The target is an SseB protein N-terminal domain-containing protein from Microbacterium: MTDNPRNVLEIALVRGRENLLNMQTILWVFASSTIYVPSGTEPGENMTNFQPVLFERDGTQMVACYSELDRGNGIQDLAPYMVTMTGLKLLTGVPSDQGIVLNAGSTIGFDIAPKGISAIRTEIGV

The starting minibinder has 64 residues: MDEEIEELLAGYSPRKRELGRAIFRKLEEKLGSPEYAFEAVANGHRVFLARAPDASLERFLKAQ

The site is largely helical. Target W28 lies among binder I23, F48, L57 and F60, with target L88 and I124 extending the nonpolar surface. Binder L31, Y36 and E39 cover a second patch, formed by target V8, I11 and A12. Below, residues belong to the binder unless labelled as the target's. All structures are computed rather than measured, so read every effect on binding as a prediction.

## Design 1: G44I/F48L

G44I/F48L is predicted to boost binding. In helix 3, F48 rests on target W28 and I124. L48 keeps both and adds target A31, S32 and L88, suggesting that leucine fits this surface better than a flat ring. I44, like the glycine, only grazes target S32, though neither substitution is tested alone. Elsewhere, E39 gains a hydrogen bond to the target V8 backbone, and Q64 gains one to target Q24. This becomes the current lead.

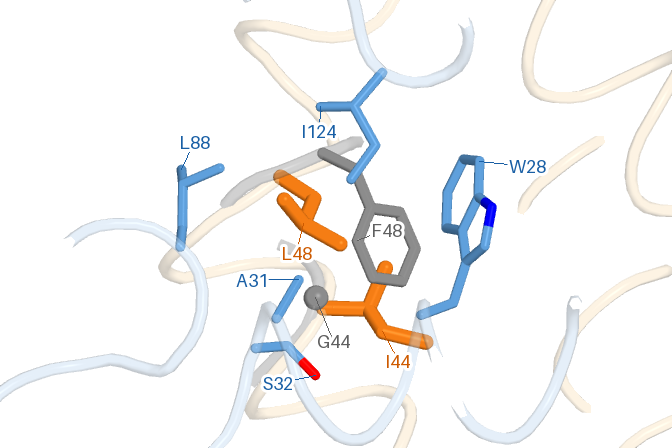
G44I/F48L near target W28, A31, S32, L88 and I124, with old side chains gray, new ones orange and target residues blue. Dashes in these pictures mark polar contacts in a single prediction; the text goes by what most predictions agree on, which may be fewer bonds.

## Design 2: P53S

P53S leaves predicted binding about the same. The loop proline only brushes target I124, and serine makes no lasting contact, so there seems little to lose. The current lead stays.

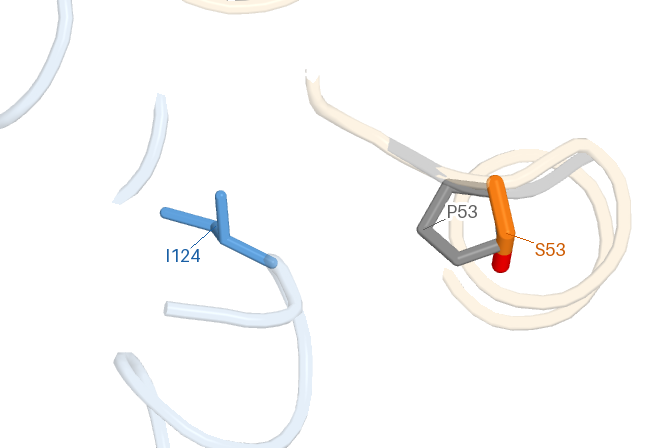
P53S beside target I124.

## Design 3: K30N/A52K

K30N/A52K is predicted to diminish binding and is dropped. N30, in helix 2, retains the backbone hydrogen bond to target R15 and the contact with target L21. In the loop, K52 presses against target I124 more than alanine does, but L48 loses target A31 and R51 loses target L88. A charge may be unwelcome on this nonpolar patch, although either substitution could be responsible.

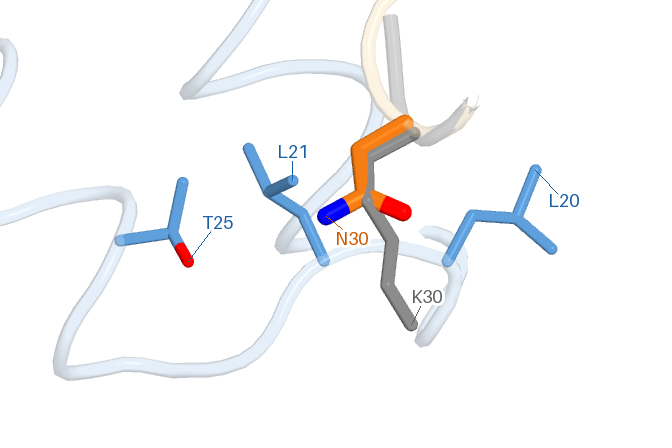
K30N with target L20, L21 and T25.

## Design 4: K30A/A63R

With K30A/A63R, predicted binding hardly moves. A30 also preserves the contacts with target R15 and L21, so these do not require lysine. In helix 4, R63 keeps the backbone hydrogen bond to target N22, adding contact with target Q24 and a salt bridge to target E123, for no net gain. Neither is kept.

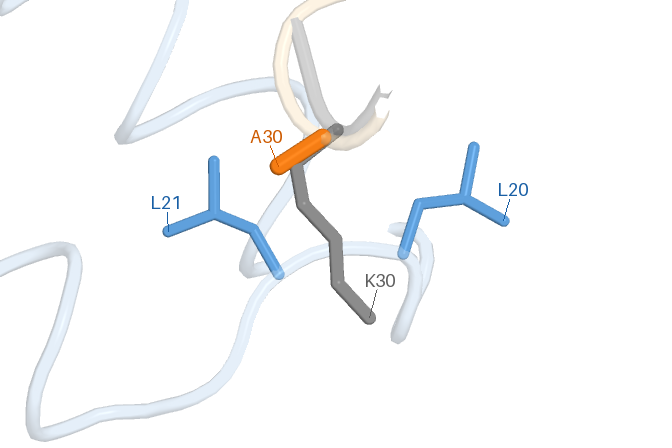
K30A beside target L20 and L21.

## Design 5: N43L

N43L, in helix 3, is predicted to diminish binding. Asparagine lies against target S32, whereas leucine meets target V8. I44 and A52 gain contacts, but K30 loses its hydrogen bond to target R15, L31 loses target A12, and Y36 loses target V8. Leucine may shift how the binder sits on the second patch. N43 stays.

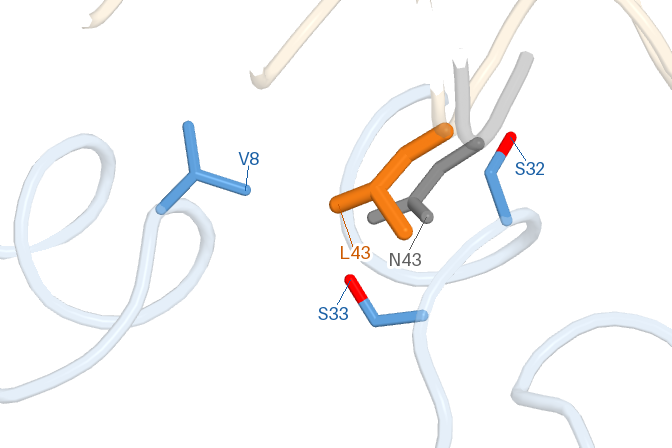
N43L among target V8, S32 and S33.

## Design 6: L57P

Predicted binding is essentially unchanged by L57P. Proline gives up leucine's contact with target W28. The hydrogen bonds from S56 to target E123 and from Q64 to target Q24 also go, as does F60's contact with target Q24. The contacts do not explain this tolerance, though proline is generally less disruptive near a helix's start. The current lead keeps L57.

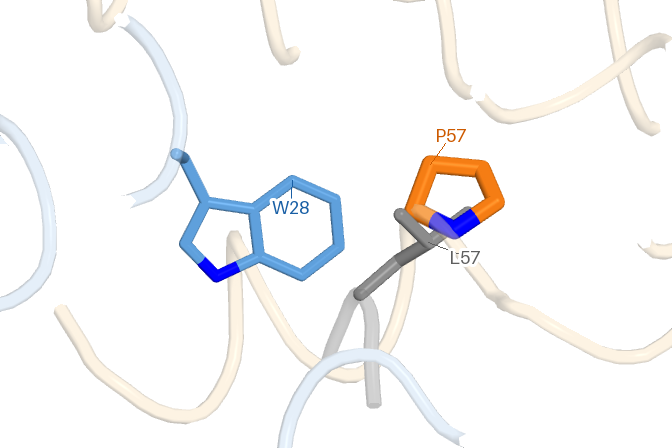
L57P next to target W28.

## Design 7: L31Q/N43L

L31Q/N43L is predicted to diminish binding sharply and is discarded. In the current lead, L31 of helix 2 touches target A12 and N43 touches target S32; the variant cannot be placed reliably on the target. Since N43L alone costs less, polar glutamine probably adds to the damage by removing a hydrophobic contact.

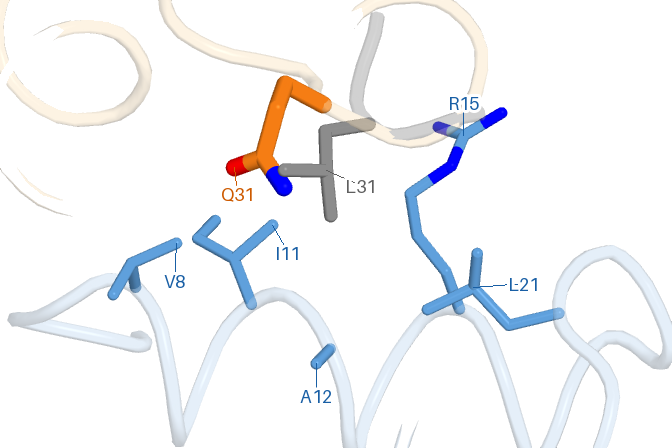
L31Q laid onto the earlier design's pose, with target V8, I11, A12, R15 and L21.

## Design 8: R51I

R51I has little effect on predicted binding. At the end of helix 3, arginine lies along target L88, while isoleucine only skims target L88, I124 and V126. The positive charge appears dispensable, but the current lead stands.

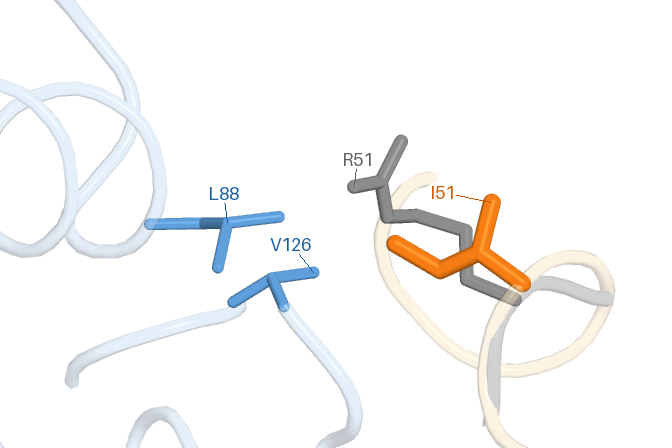
R51I near target L88 and V126.

## Design 9: F60V/Q64H

Binding is predicted to hold steady with F60V/Q64H. In helix 4, F60 spans target Q24, T25 and W28, of which valine keeps only the tryptophan. H64 lacks the terminal glutamine's hydrogen bonds to target Q24 and T25. E39 also loses its hydrogen bond, but L31 gains contact with target I11 and a backbone hydrogen bond to target R15, perhaps compensating. The pair is not adopted.

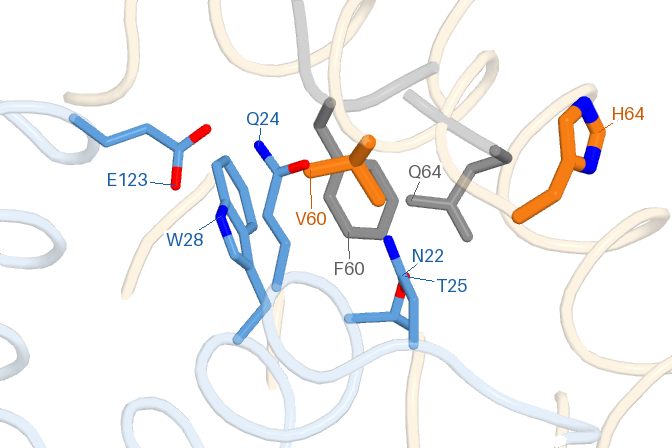
F60V/Q64H with target N22, Q24, T25, W28 and E123.

## Design 10: E39S/S56K

E39S/S56K is predicted to diminish binding greatly and is set aside. In the current lead, E39 of helix 3 touches target V8 and bonds to its backbone, while S56 of helix 4 hydrogen-bonds to the backbone of target E123. The variant has no dependable bound structure, so the cause is uncertain. Design 6 loses the S56 bond harmlessly, which points toward the shortening at 39 or the added lysine.

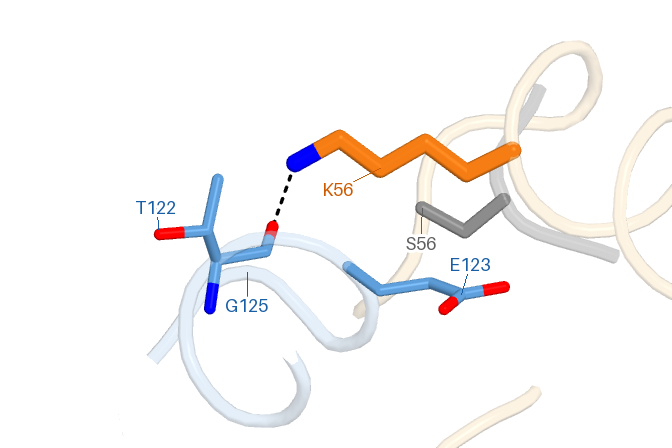
S56K beside target T122, E123 and G125.

## Design 11: A52L

A52L is predicted to boost binding strongly. The loop alanine scarcely reaches target W28 and I124, but leucine settles against both, probably burying more nonpolar surface. L31 also gains target I11 and a backbone hydrogen bond to target R15. The improvement comes despite lost hydrogen bonds from S56 to target E123 and from Q64 to target Q24. A52L joins G44I/F48L in the current lead.

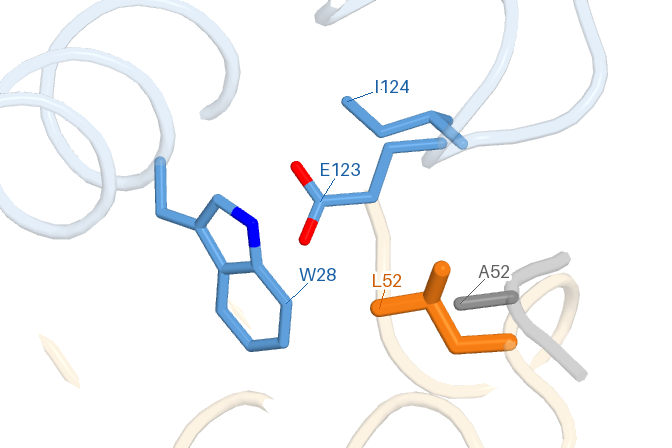
A52L with target W28, E123 and I124.

## Design 12: L27Y/G32L

Together, L27Y/G32L are predicted to diminish binding steeply. L27 in helix 2 and G32 in the following loop lightly touch target T25 and R15, respectively. Y27 engages target T25 and V29, and L32 leans on target R15. S56 regains its hydrogen bond as E39 loses its own. These contacts do not explain so large a drop; crowding, or a loop that needs glycine's flexibility, might. Both are dropped.

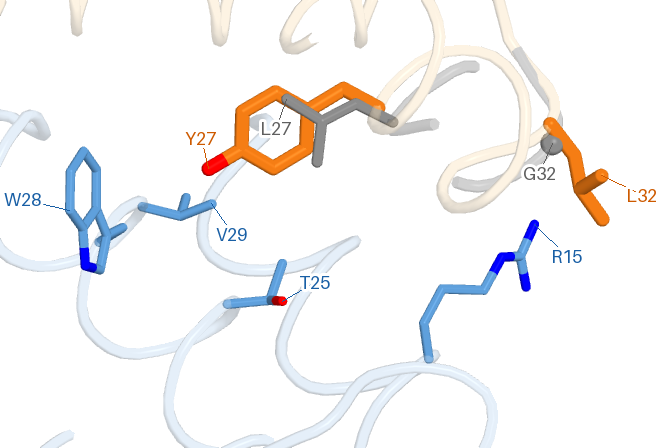
L27Y/G32L near target R15, T25, W28 and V29.

## Design 13: F60I

F60I is predicted to diminish binding by a wide margin, so F60 stays. Isoleucine holds target W28 but loses target Q24 and T25. Valine loses the same contacts without penalty in design 9, so that loss alone is an insufficient explanation. That design carries Q64H and lacks A52L, suggesting that context may matter.

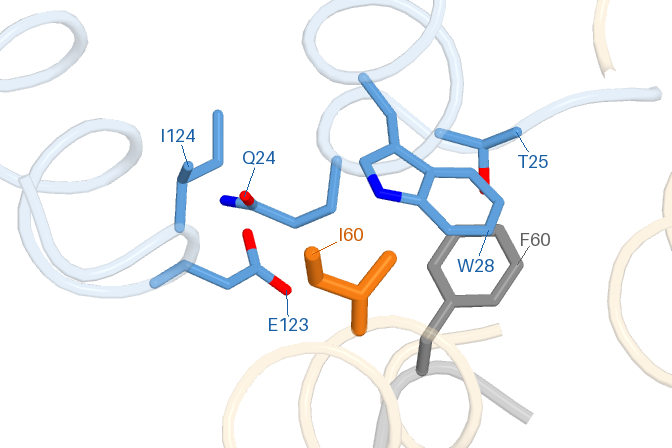
F60I among target Q24, T25, W28, E123 and I124.

## Design 14: L31Q/E39N

L31Q/E39N is predicted to diminish binding severely and is not kept. In the current lead, L31 contacts target I11, A12, R15 and L21, and E39 engages target V8. No trustworthy complex emerges for the variant. The result echoes designs 7 and 10, suggesting that this patch matters, without separating the two positions.

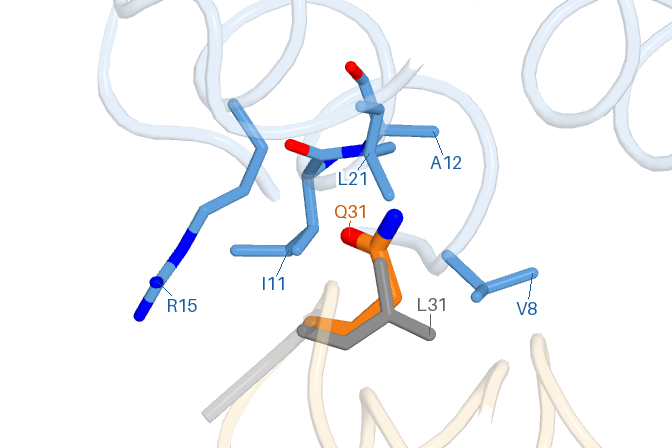
L31Q overlaid on the earlier design's pose, with target V8, I11, A12, R15 and L21.

## Design 15: H45Y/Q64I

The H45Y/Q64I pair is predicted to boost binding. Neither residue at 45, in helix 3, holds a target contact, and I64 trades a hydrogen bond to target T25 for glancing contact with target N22 and T25. I44 now reaches target W28, while L31 loses its bond to target R15 and F60 loses target Q24. The contacts offer no clear explanation. Both substitutions enter the current lead.

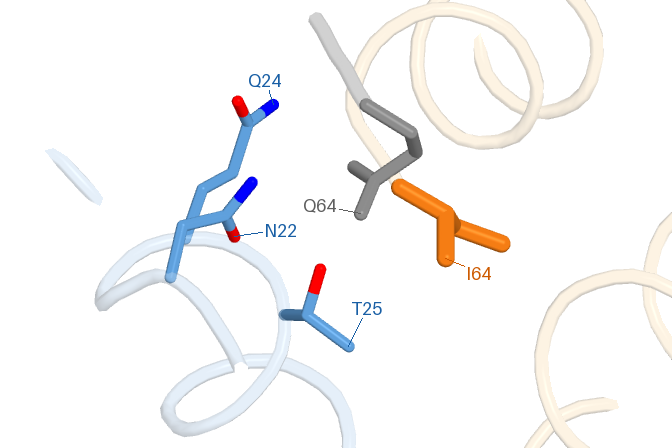
Q64I beside target N22, Q24 and T25.

## Design 16: L52E/S56V

L52E/S56V is predicted to diminish binding. Glutamate gives up leucine's hold on target W28 and I124, only brushing target I124 and V126. V56 meets target W28 and R59 bonds to the target E123 backbone, but I44 loses target W28 and R51 loses target L88. As in design 3, a charge at 52 is a plausible but unisolated cause. The current lead is unchanged.

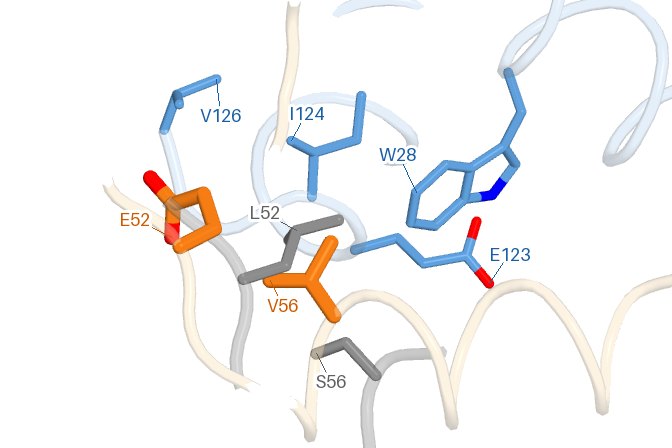
L52E/S56V with target W28, E123, I124 and V126.

## The binder and its site

The best design carries G44I/H45Y/F48L/A52L/Q64I and is predicted to bind far better than the start: MDEEIEELLAGYSPRKRELGRAIFRKLEEKLGSPEYAFEAVANIYRVLLARLPDASLERFLKAI

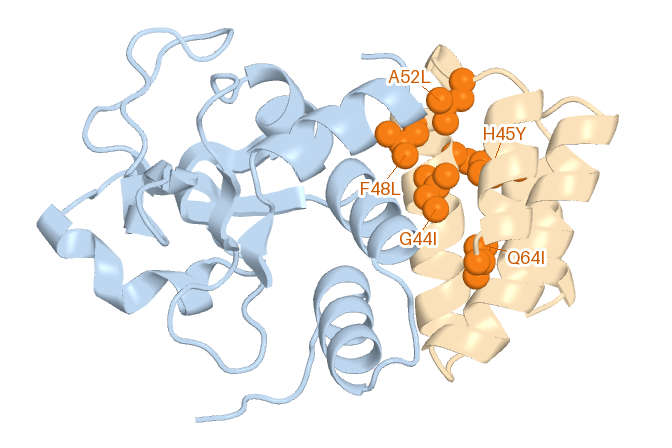
The whole final complex, with the target pale blue, the binder pale orange and side chains that differ from the start as orange spheres.

The predictions favor hydrophobic coverage of target W28, L88 and I124. Leucine at 52 has the clearest support, joined in the confidently modelled interface by aliphatic I44, V47 and L48. With L52 present, phenylalanine at 60 is much preferred to isoleucine. Around target V8, I11 and A12, the predictions favor keeping nonpolar L31, aromatic Y36 and the long side chain of E39, with N43 beside target S32.

Positions 30 and 63 supply backbone hydrogen bonds that survive side-chain changes, and 51, 53 and 57 tolerate the substitutions tried. The predictions argue against leucine at 43 and, on the evidence of paired substitutions only, against charge at 52, glutamine at 31, shorter residues at 39, and added bulk at 27 and 32.